# Substitutions in a minibinder against a HicA family toxin

The target is an addiction module toxin of the HicA family.

Target sequence: MAKLPVISGKEAVRAFERDGWRVVRRAKSRHIIMKKEGMVTTLSIPEHKVLDRGLLRSLIRDAYISIEKFNQLLKK

Starting binder, 89 residues: MERAFTILSQFDPEHPEEILLGIIAAPDEETARRKYRAGIRRAPAAIAAAVGAPVDVGSLSRNFSIQGTHDPSDAEDADENGVYLEVIR

The predicted pose of the binder on its target:
């Protein structure tokens, strides 16, 4: 079973970009808003130095990828 | 235990990148949903002004997704009701 990583908001953004998500807006609340063509979901990622683990799990769920795939994307 | 929740709702299907962002301080998801709904009902004119058009508050209340966070500092901009709303265009 792949382990959920301990990472920053910026690291999560980079991983999702490698899966075809792109930043479409930066909120005043310091959330980065990402969309992917063909997906109905939206990702809102706070620019925290360490992302909350529950939030990261929700983001990976809404990106429709596995934690294993997410970890592969981080290694780039 | 206080948590922070991110709520996302679309208000214009022709511009899916434009969203209503909610950051809600609440102990659980059910409470966060209630606070969000109450928040959009308290400020329909402010939401409409930020959107630049009348908004369907009922649709915003029914059609949203929720992403949980456990770090209450994410909700530091929340008001006295535990609600922060931002229209992103």
């Amino acid at each position: 079973m792949a382990k959920l990583p301990v990472i920053s908001g910026k690291e999560a953004v980079r991983a999702f970009e490698r899966d075809g998500w792109r930043v479409v807006r930066r909120a005043k609340s310091r959330h980065i808003i990402m969309k992917k063509e063909g997906m109905v979901t939206t990702l809102s990622i706070p620019e925290h130095k360490v992302l909350d683990r529950g939030l990261l799990r929700s983001l990976i769920r809404d990106a429709y990828i596995s934690i294993e795939k997410f970890n592969q994307l981080l290694k780039k | 235990m206080e948590r922070a929740f991110t709520i996302l709702s679309q208000f214009d299907p022709e511009h899916p990148e434009e969203i209503l962002l909610g950051i809600i301080a609440a102990p659980d998801e059910e409470t966060a949903r209630r606070k969000y709904r109450a928040g959009i009902r308290r400020a329909p004119a402010a939401i409409a002004a930020a959107v630049g058009a009348p908004v369907d508050v009922g649709s915003l209340s029914r059609n949203f997704s929720i992403q949980g966070t456990h770090d209450p500092s994410d909700a530091e901009d929340a008001d006295e009701n535990g609600v922060y709303l931002e229209v992103i265009r």

All structures and binding effects here come from modeling and await experimental testing.

## Mutant 1: T6V, P16R, L21I

The binder's Leu21 packs against target His31, while Thr6 and Pro16 only graze the target. These substitutions lower predicted affinity. No reliable pose emerges, leaving the cause unclear.

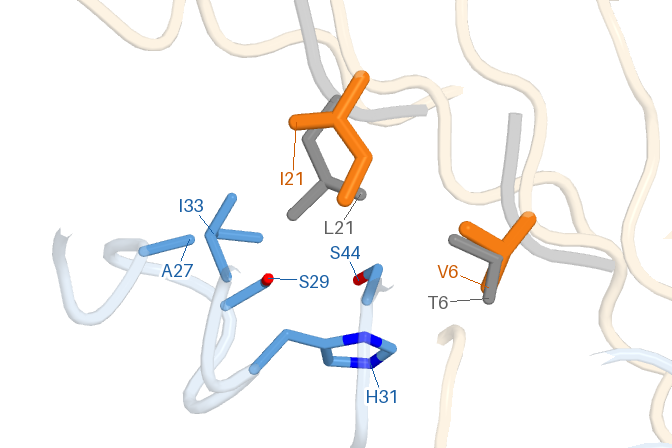
L21I and T6V near target His31 and Ser44, with old side chains gray, new ones orange and target residues blue. Each close-up shows one of several predicted models, with close polar atoms joined by dashes; some don't hold up in repeat predictions, and the text doesn't count them.

## Mutant 2: Q67L, H70R, E76Q

Gln67 hydrogen-bonds to target Asp62 and the backbone of Thr42 and Ser44. His70 rests on target Asp52, and Glu76 pairs with target Arg30. The predicted outcome, relative to the parent sequence, is a large loss. The pose is uncertain, but leucine cannot reproduce glutamine's side-chain hydrogen bonds.

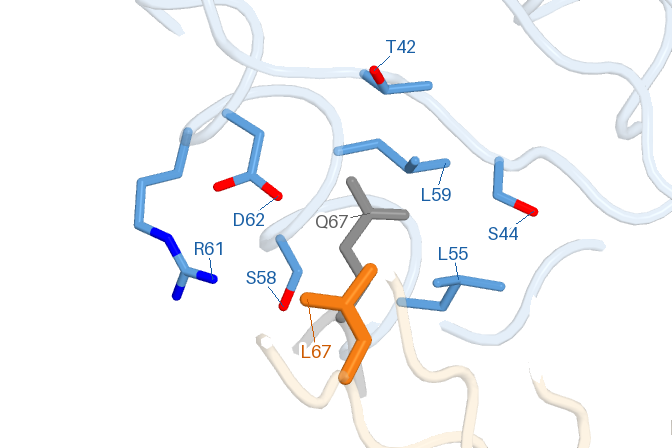
Q67L near target Thr42, Ser44 and Asp62.

## Mutant 3: L8N, Q10E, L21K, D77Y

Leu8 packs against target Thr42 and Ser44, and Leu21 against target His31; Gln10 and Asp77 are peripheral. Judged against the parent sequence, the mutant's predicted hold is looser. Its placement is unresolved, though making both leucines polar plausibly weakens packing.

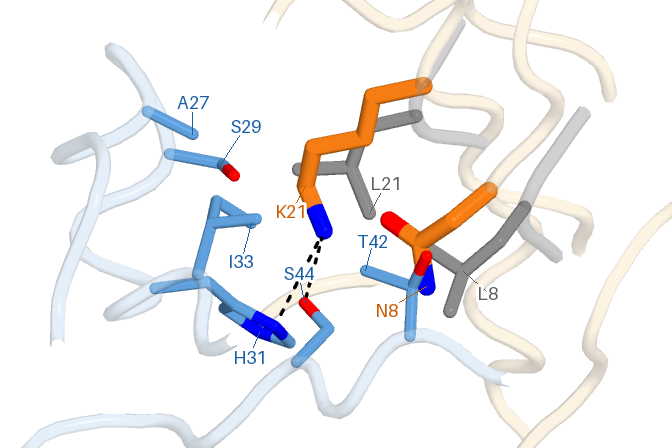
L21K and L8N near target His31, Thr42 and Ser44.

## Mutant 4: L8A, D74W, R89L

Leu8 lies against target Thr42 and Ser44, Asp74 hydrogen-bonds to target His31 and His48, and Arg89 makes a backbone hydrogen bond with target Arg25. There is reason to expect much weaker binding. No dependable pose results; tryptophan may be unable to replace a compact hydrogen-bond acceptor.

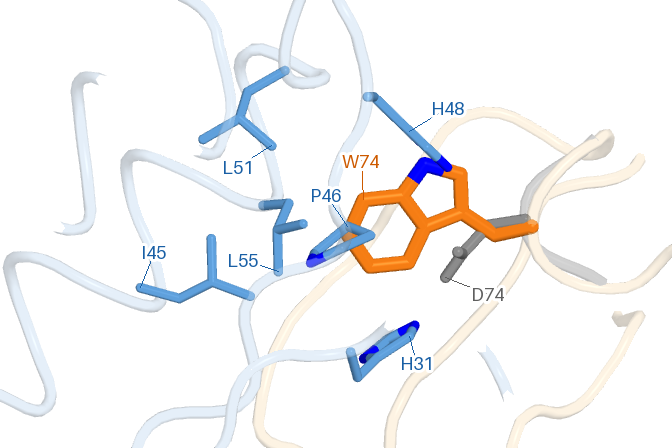
D74W overlaid on the parent's pose, near target His31 and His48.

## Mutant 5: E18D, I23L, E86D

Glu18 brushes target Arg25, and Ile23 packs against target His31. Glu86 lies along target Ala27 and Lys28, hydrogen-bonding to the backbone of Lys28 and Ser29. Introducing these substitutions increases predicted affinity, and the mutant becomes the parent sequence.

Asp18 grazes target Lys35, Leu23 retains the His31 contact, and Asp86 forms a salt bridge with target Arg25. The binder's Val87 also gains a backbone hydrogen bond with Arg25. These bonds may help, but no substitution can be credited individually.

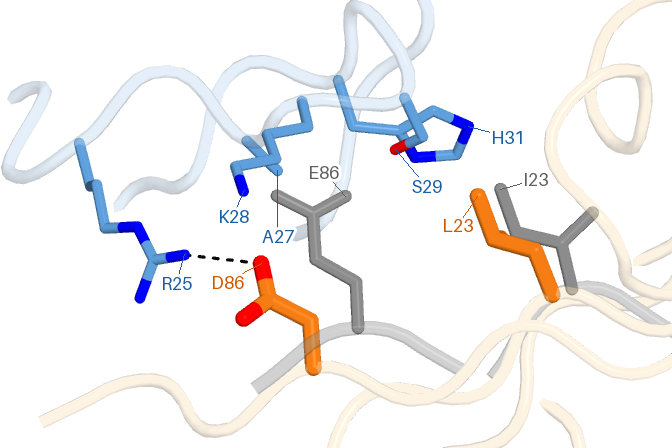
E86D and I23L near target Arg25, Lys28 and His31.

## Mutant 6: I66V, Q67N, H70Q

Ile66 skims target Arg61, and His70 now rests on target Leu55. Gln67 bridges the target's Thr42–Ser44 backbone and its helix at Ser58, Leu59 and Asp62. These substitutions sharply lower predicted affinity. The pose is unreliable; asparagine may be too short for that span.

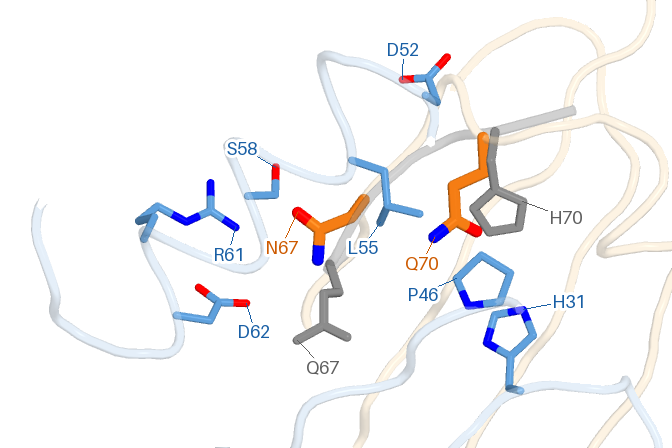
Q67N and H70Q overlaid on the parent's pose, near target Leu55, Ser58 and Asp62.

## Mutant 7: R3K, L8F, E17V, L23V

Arg3 pairs with target Asp52, and Glu17 makes a backbone hydrogen bond with target Lys35. Leu8 and Leu23 contact target Thr42 and His31, respectively. The predicted outcome is a large loss. Without a credible pose, the cause remains open.

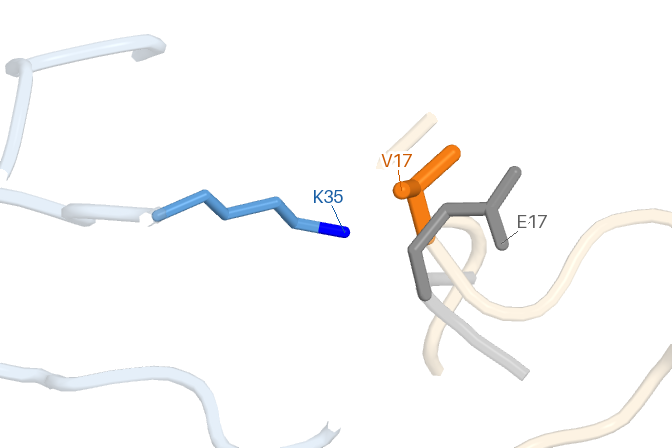
E17V beside target Lys35.

## Mutant 8: I19L, D74N

Ile19 packs against target Thr42, while Asp74 touches and hydrogen-bonds to target His48. The mutant's predicted hold is far looser, with no settled pose. Both substitutions preserve size, suggesting that branching at 19 or charge at 74 matters.

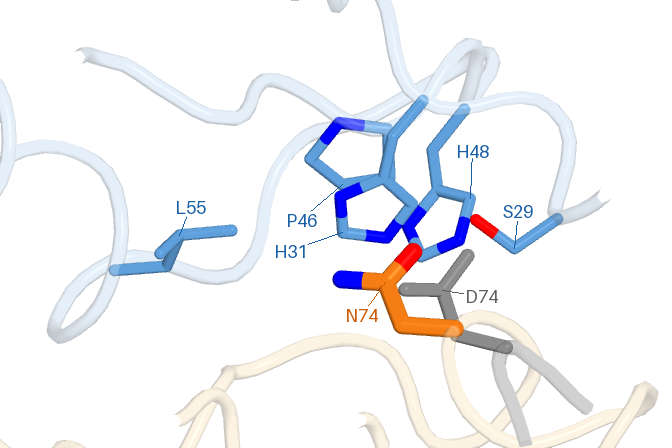
D74N overlaid on the parent's pose, near target His31 and His48.

## Mutant 9: Q10R, P16G, D18E, G68R

Pro16 rests on target Val40. Gln10, Asp18 and Gly68 lightly touch target Val40, Lys35 and Leu55, respectively. Binding is expected to be much weaker. The pose is undetermined, although exchanging proline and glycine residues could disturb the binder's loops.

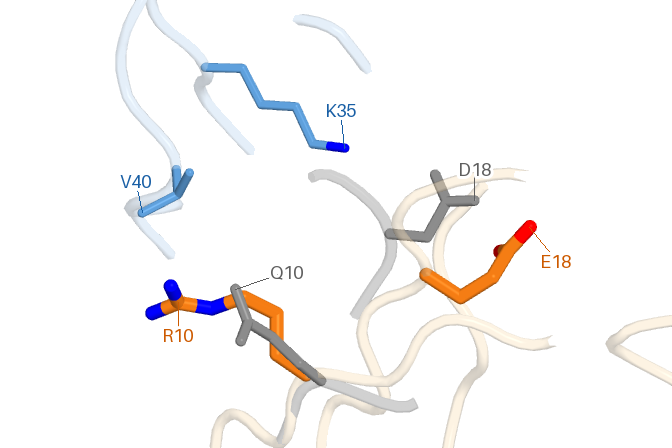
Q10R and D18E overlaid on the parent's pose, near target Lys35 and Val40.

## Mutant 10: P16Q, L21F, H70F

Pro16 and His70 contact target Val40 and Leu55, respectively, while Leu21 grazes target Ala27, Ser29, Ile33 and Ser44. Introducing these substitutions greatly decreases predicted affinity. No convincing pose appears; phenylalanine might crowd position 21.

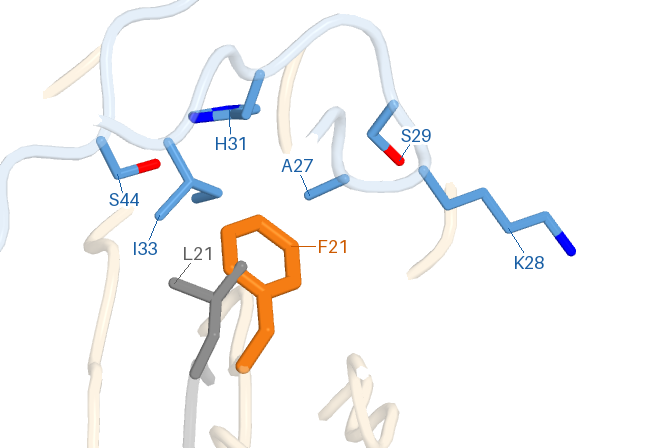
L21F among target Ala27, Ser29, Ile33 and Ser44.

## Mutant 11: I88V

Ile88 packs against target Arg25 and Ile33. This substitution leaves predicted affinity about unchanged, and the parent sequence stays. Val88 keeps Arg25 and trades Ile33 for Ala27, suggesting that either branched hydrophobic residue suits this strand.

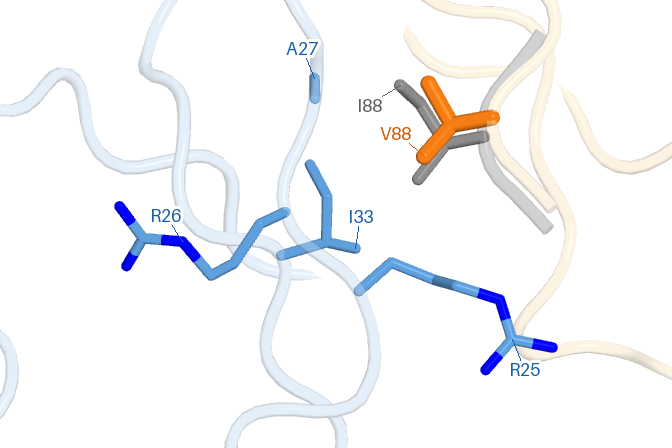
I88V near target Arg25, Ala27 and Ile33, with the parent overlaid on the mutant's pose.

## Mutant 12: Q67R

Gln67 links target Asp62 to the Thr42 and Ser44 backbone. The predicted outcome is a large loss. No trustworthy pose is found. Arginine could in principle pair with Asp62, but is probably too long for this site.

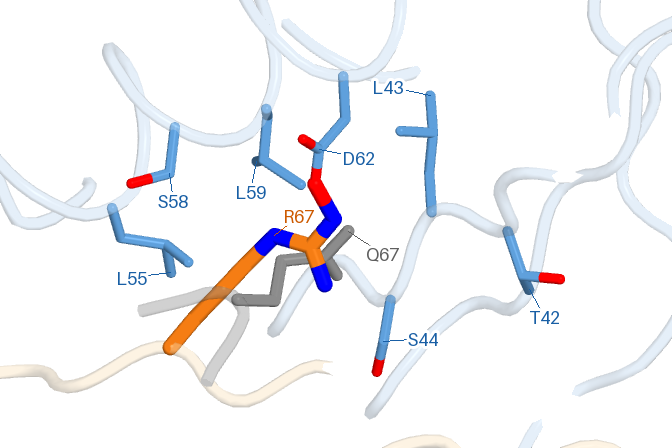
Q67R near target Thr42, Ser44 and Asp62.

## Mutant 13: T6H, Q10E, T69N, H70V

His70 packs against target Leu55. Contacts are faint for Thr6 (target His31 and Ser44), Gln10 (target Val40) and Thr69 (target Asp52 and Leu55). The predicted hold is much looser. The pose is uncertain, and the contacts single out no cause.

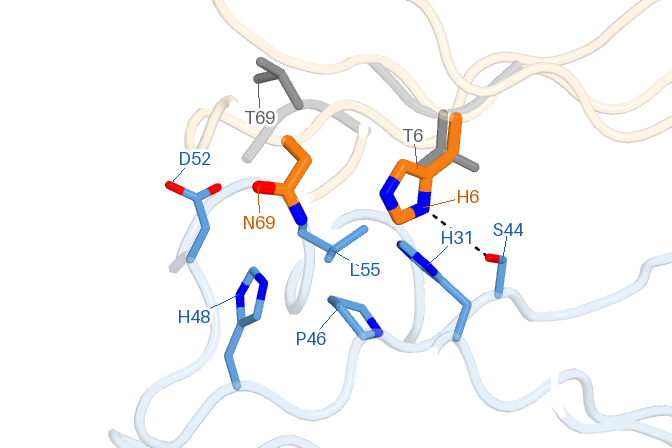
T6H and T69N near target His31, Ser44, Asp52 and Leu55.

## Mutant 14: Q67N

Gln67 reaches both the target's Thr42–Ser44 backbone and Asp62. Binding is expected to be much weaker, and no reliable pose forms. Asparagine keeps the amide but is one methylene shorter, so reach is the likely problem.

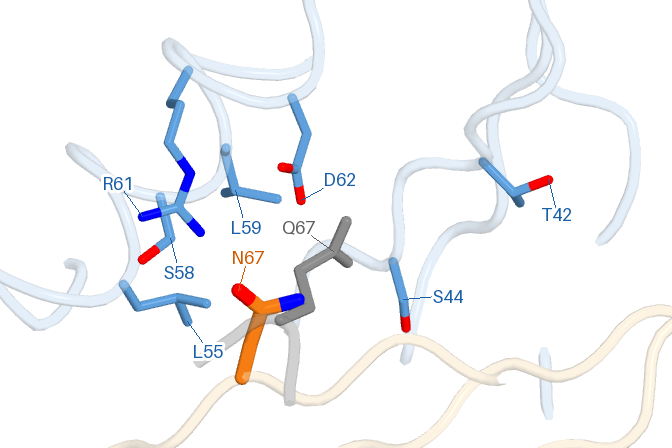
Q67N near target Thr42, Ser44, Ser58 and Asp62.

## Mutant 15: L8F, L23I

Leu8 contacts target Thr42, and Leu23 contacts target His31. Introducing these substitutions greatly decreases predicted affinity, leaving the pose unresolved. The starting binder accommodates Ile23, so suspicion falls on the bulky Phe8, though it is not tested alone.

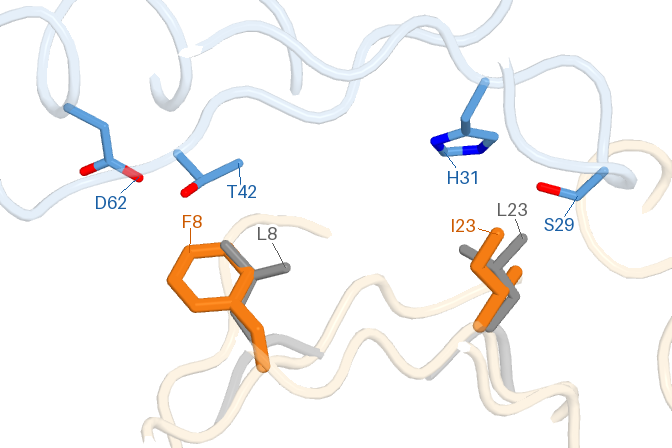
L23I and L8F near target His31 and Thr42.

## Mutant 16: S65Q, Q67N

Ser65 has no consistent target contact, while Gln67 spans the target's Thr42–Ser44 strand and Asp62 helix. These substitutions greatly raise predicted affinity, and the mutant becomes the parent sequence.

Gln65 packs against target Thr41 and hydrogen-bonds to the Thr42 backbone. Asn67 touches target Leu55 and hydrogen-bonds to Ser58 and Asp62. The pair appears to divide Gln67's former job, one residue holding the strand and the other the helix. Since Q67N alone is strongly disfavored, S65Q evidently rescues it.

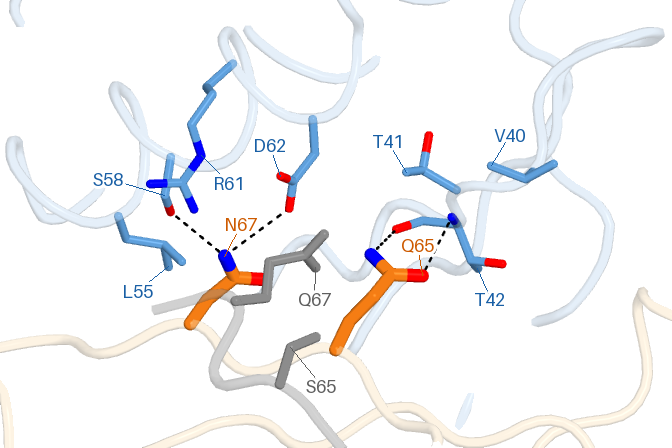
Q67N and S65Q near target Thr41, Thr42, Ser58 and Asp62.

## Mutant 17: D86E

Asp86 now only brushes target Ala27 and Lys28. The predicted outcome is a gain, and this reversion enters the parent sequence.

Glu86 packs against both residues and hydrogen-bonds to target Ser29 and the Lys28–Ser29 backbone. Its extra methylene probably brings this loop within reach. Mutant 5 may therefore have improved despite E86D, although the background differs.

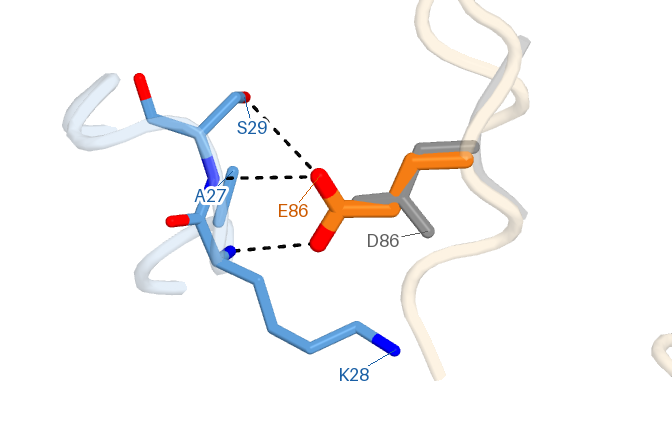
D86E beside target Ala27, Lys28 and Ser29.

## Mutant 18: H15R, T69P, H70Q, I88V

His15 has no steady target contact. Thr69 rests on target Asp52 and Leu55, His70 makes a backbone hydrogen bond with Asp52, and Ile88 covers target Arg25, Ala27 and Ile33. Judged against the parent sequence, the predicted hold is firmer, and all four substitutions are kept.

Pro69 packs against target Gly54 and forms a backbone hydrogen bond with Leu55, while Gln70 lies against Asp52 and Leu55. Val88 retains Arg25 and Ala27. Arg15 approaches target Arg25, a potential repulsion. A better fit at 69 and 70 is plausible, but these contributions are not isolated.

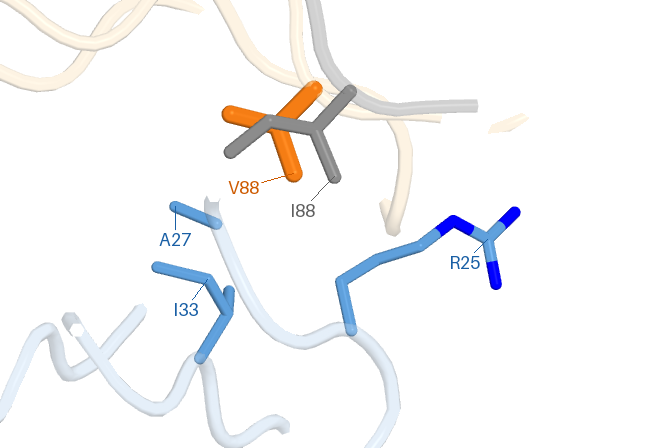
I88V near target Arg25, Ala27 and Ile33.

## The final design

Mutant 18 is the best overall, with a confidently modeled interface and predicted binding far stronger than the starting binder's. It carries H15R, E18D, I23L, S65Q, Q67N, T69P, H70Q and I88V.

Final sequence: MERAFTILSQFDPERPEDILLGLIAAPDEETARRKYRAGIRRAPAAIAAAVGAPVDVGSLSRNFQINGPQDPSDAEDADENGVYLEVVR

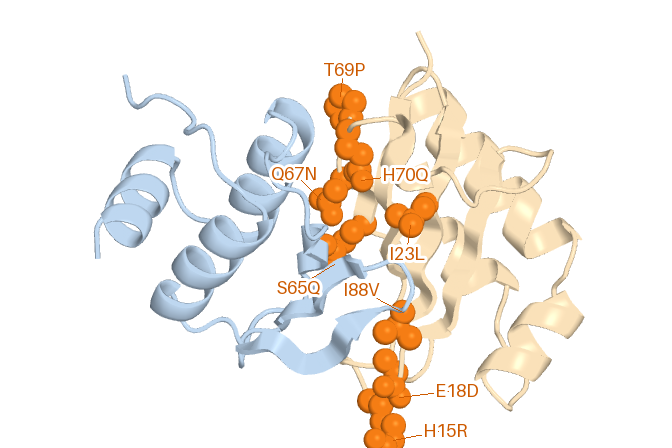
The final complex, with target pale blue, binder pale orange and side chains differing from the start as orange spheres.

## What the target wants from a binder

The predictions favor paired amides, Gln65 and Asn67, linking the target's Thr42 backbone with Ser58 and Asp62, while Pro69 and Gln70 cover target Asp52, Gly54 and Leu55. They also favor Glu86 against the target's Lys28–Ser29 loop.

The preferred designs keep medium-sized aliphatic residues on the binder's strands: Leu8 on target Thr42 and Ser44, Ile19 on Ile33, Leu21 and Leu23 on His31, and valine or isoleucine at 88 on Arg25. Around them, Asp74 meets target His31 and His48, Glu17 and Asp18 pair with target Arg25, and Arg3 pairs with target Asp52.

The clearest choices to avoid are arginine at 67 and asparagine there without Gln65. The predictions also discourage aromatic or polar residues at 8 and 21 and replacing Asp74, although that evidence comes only from combined substitutions.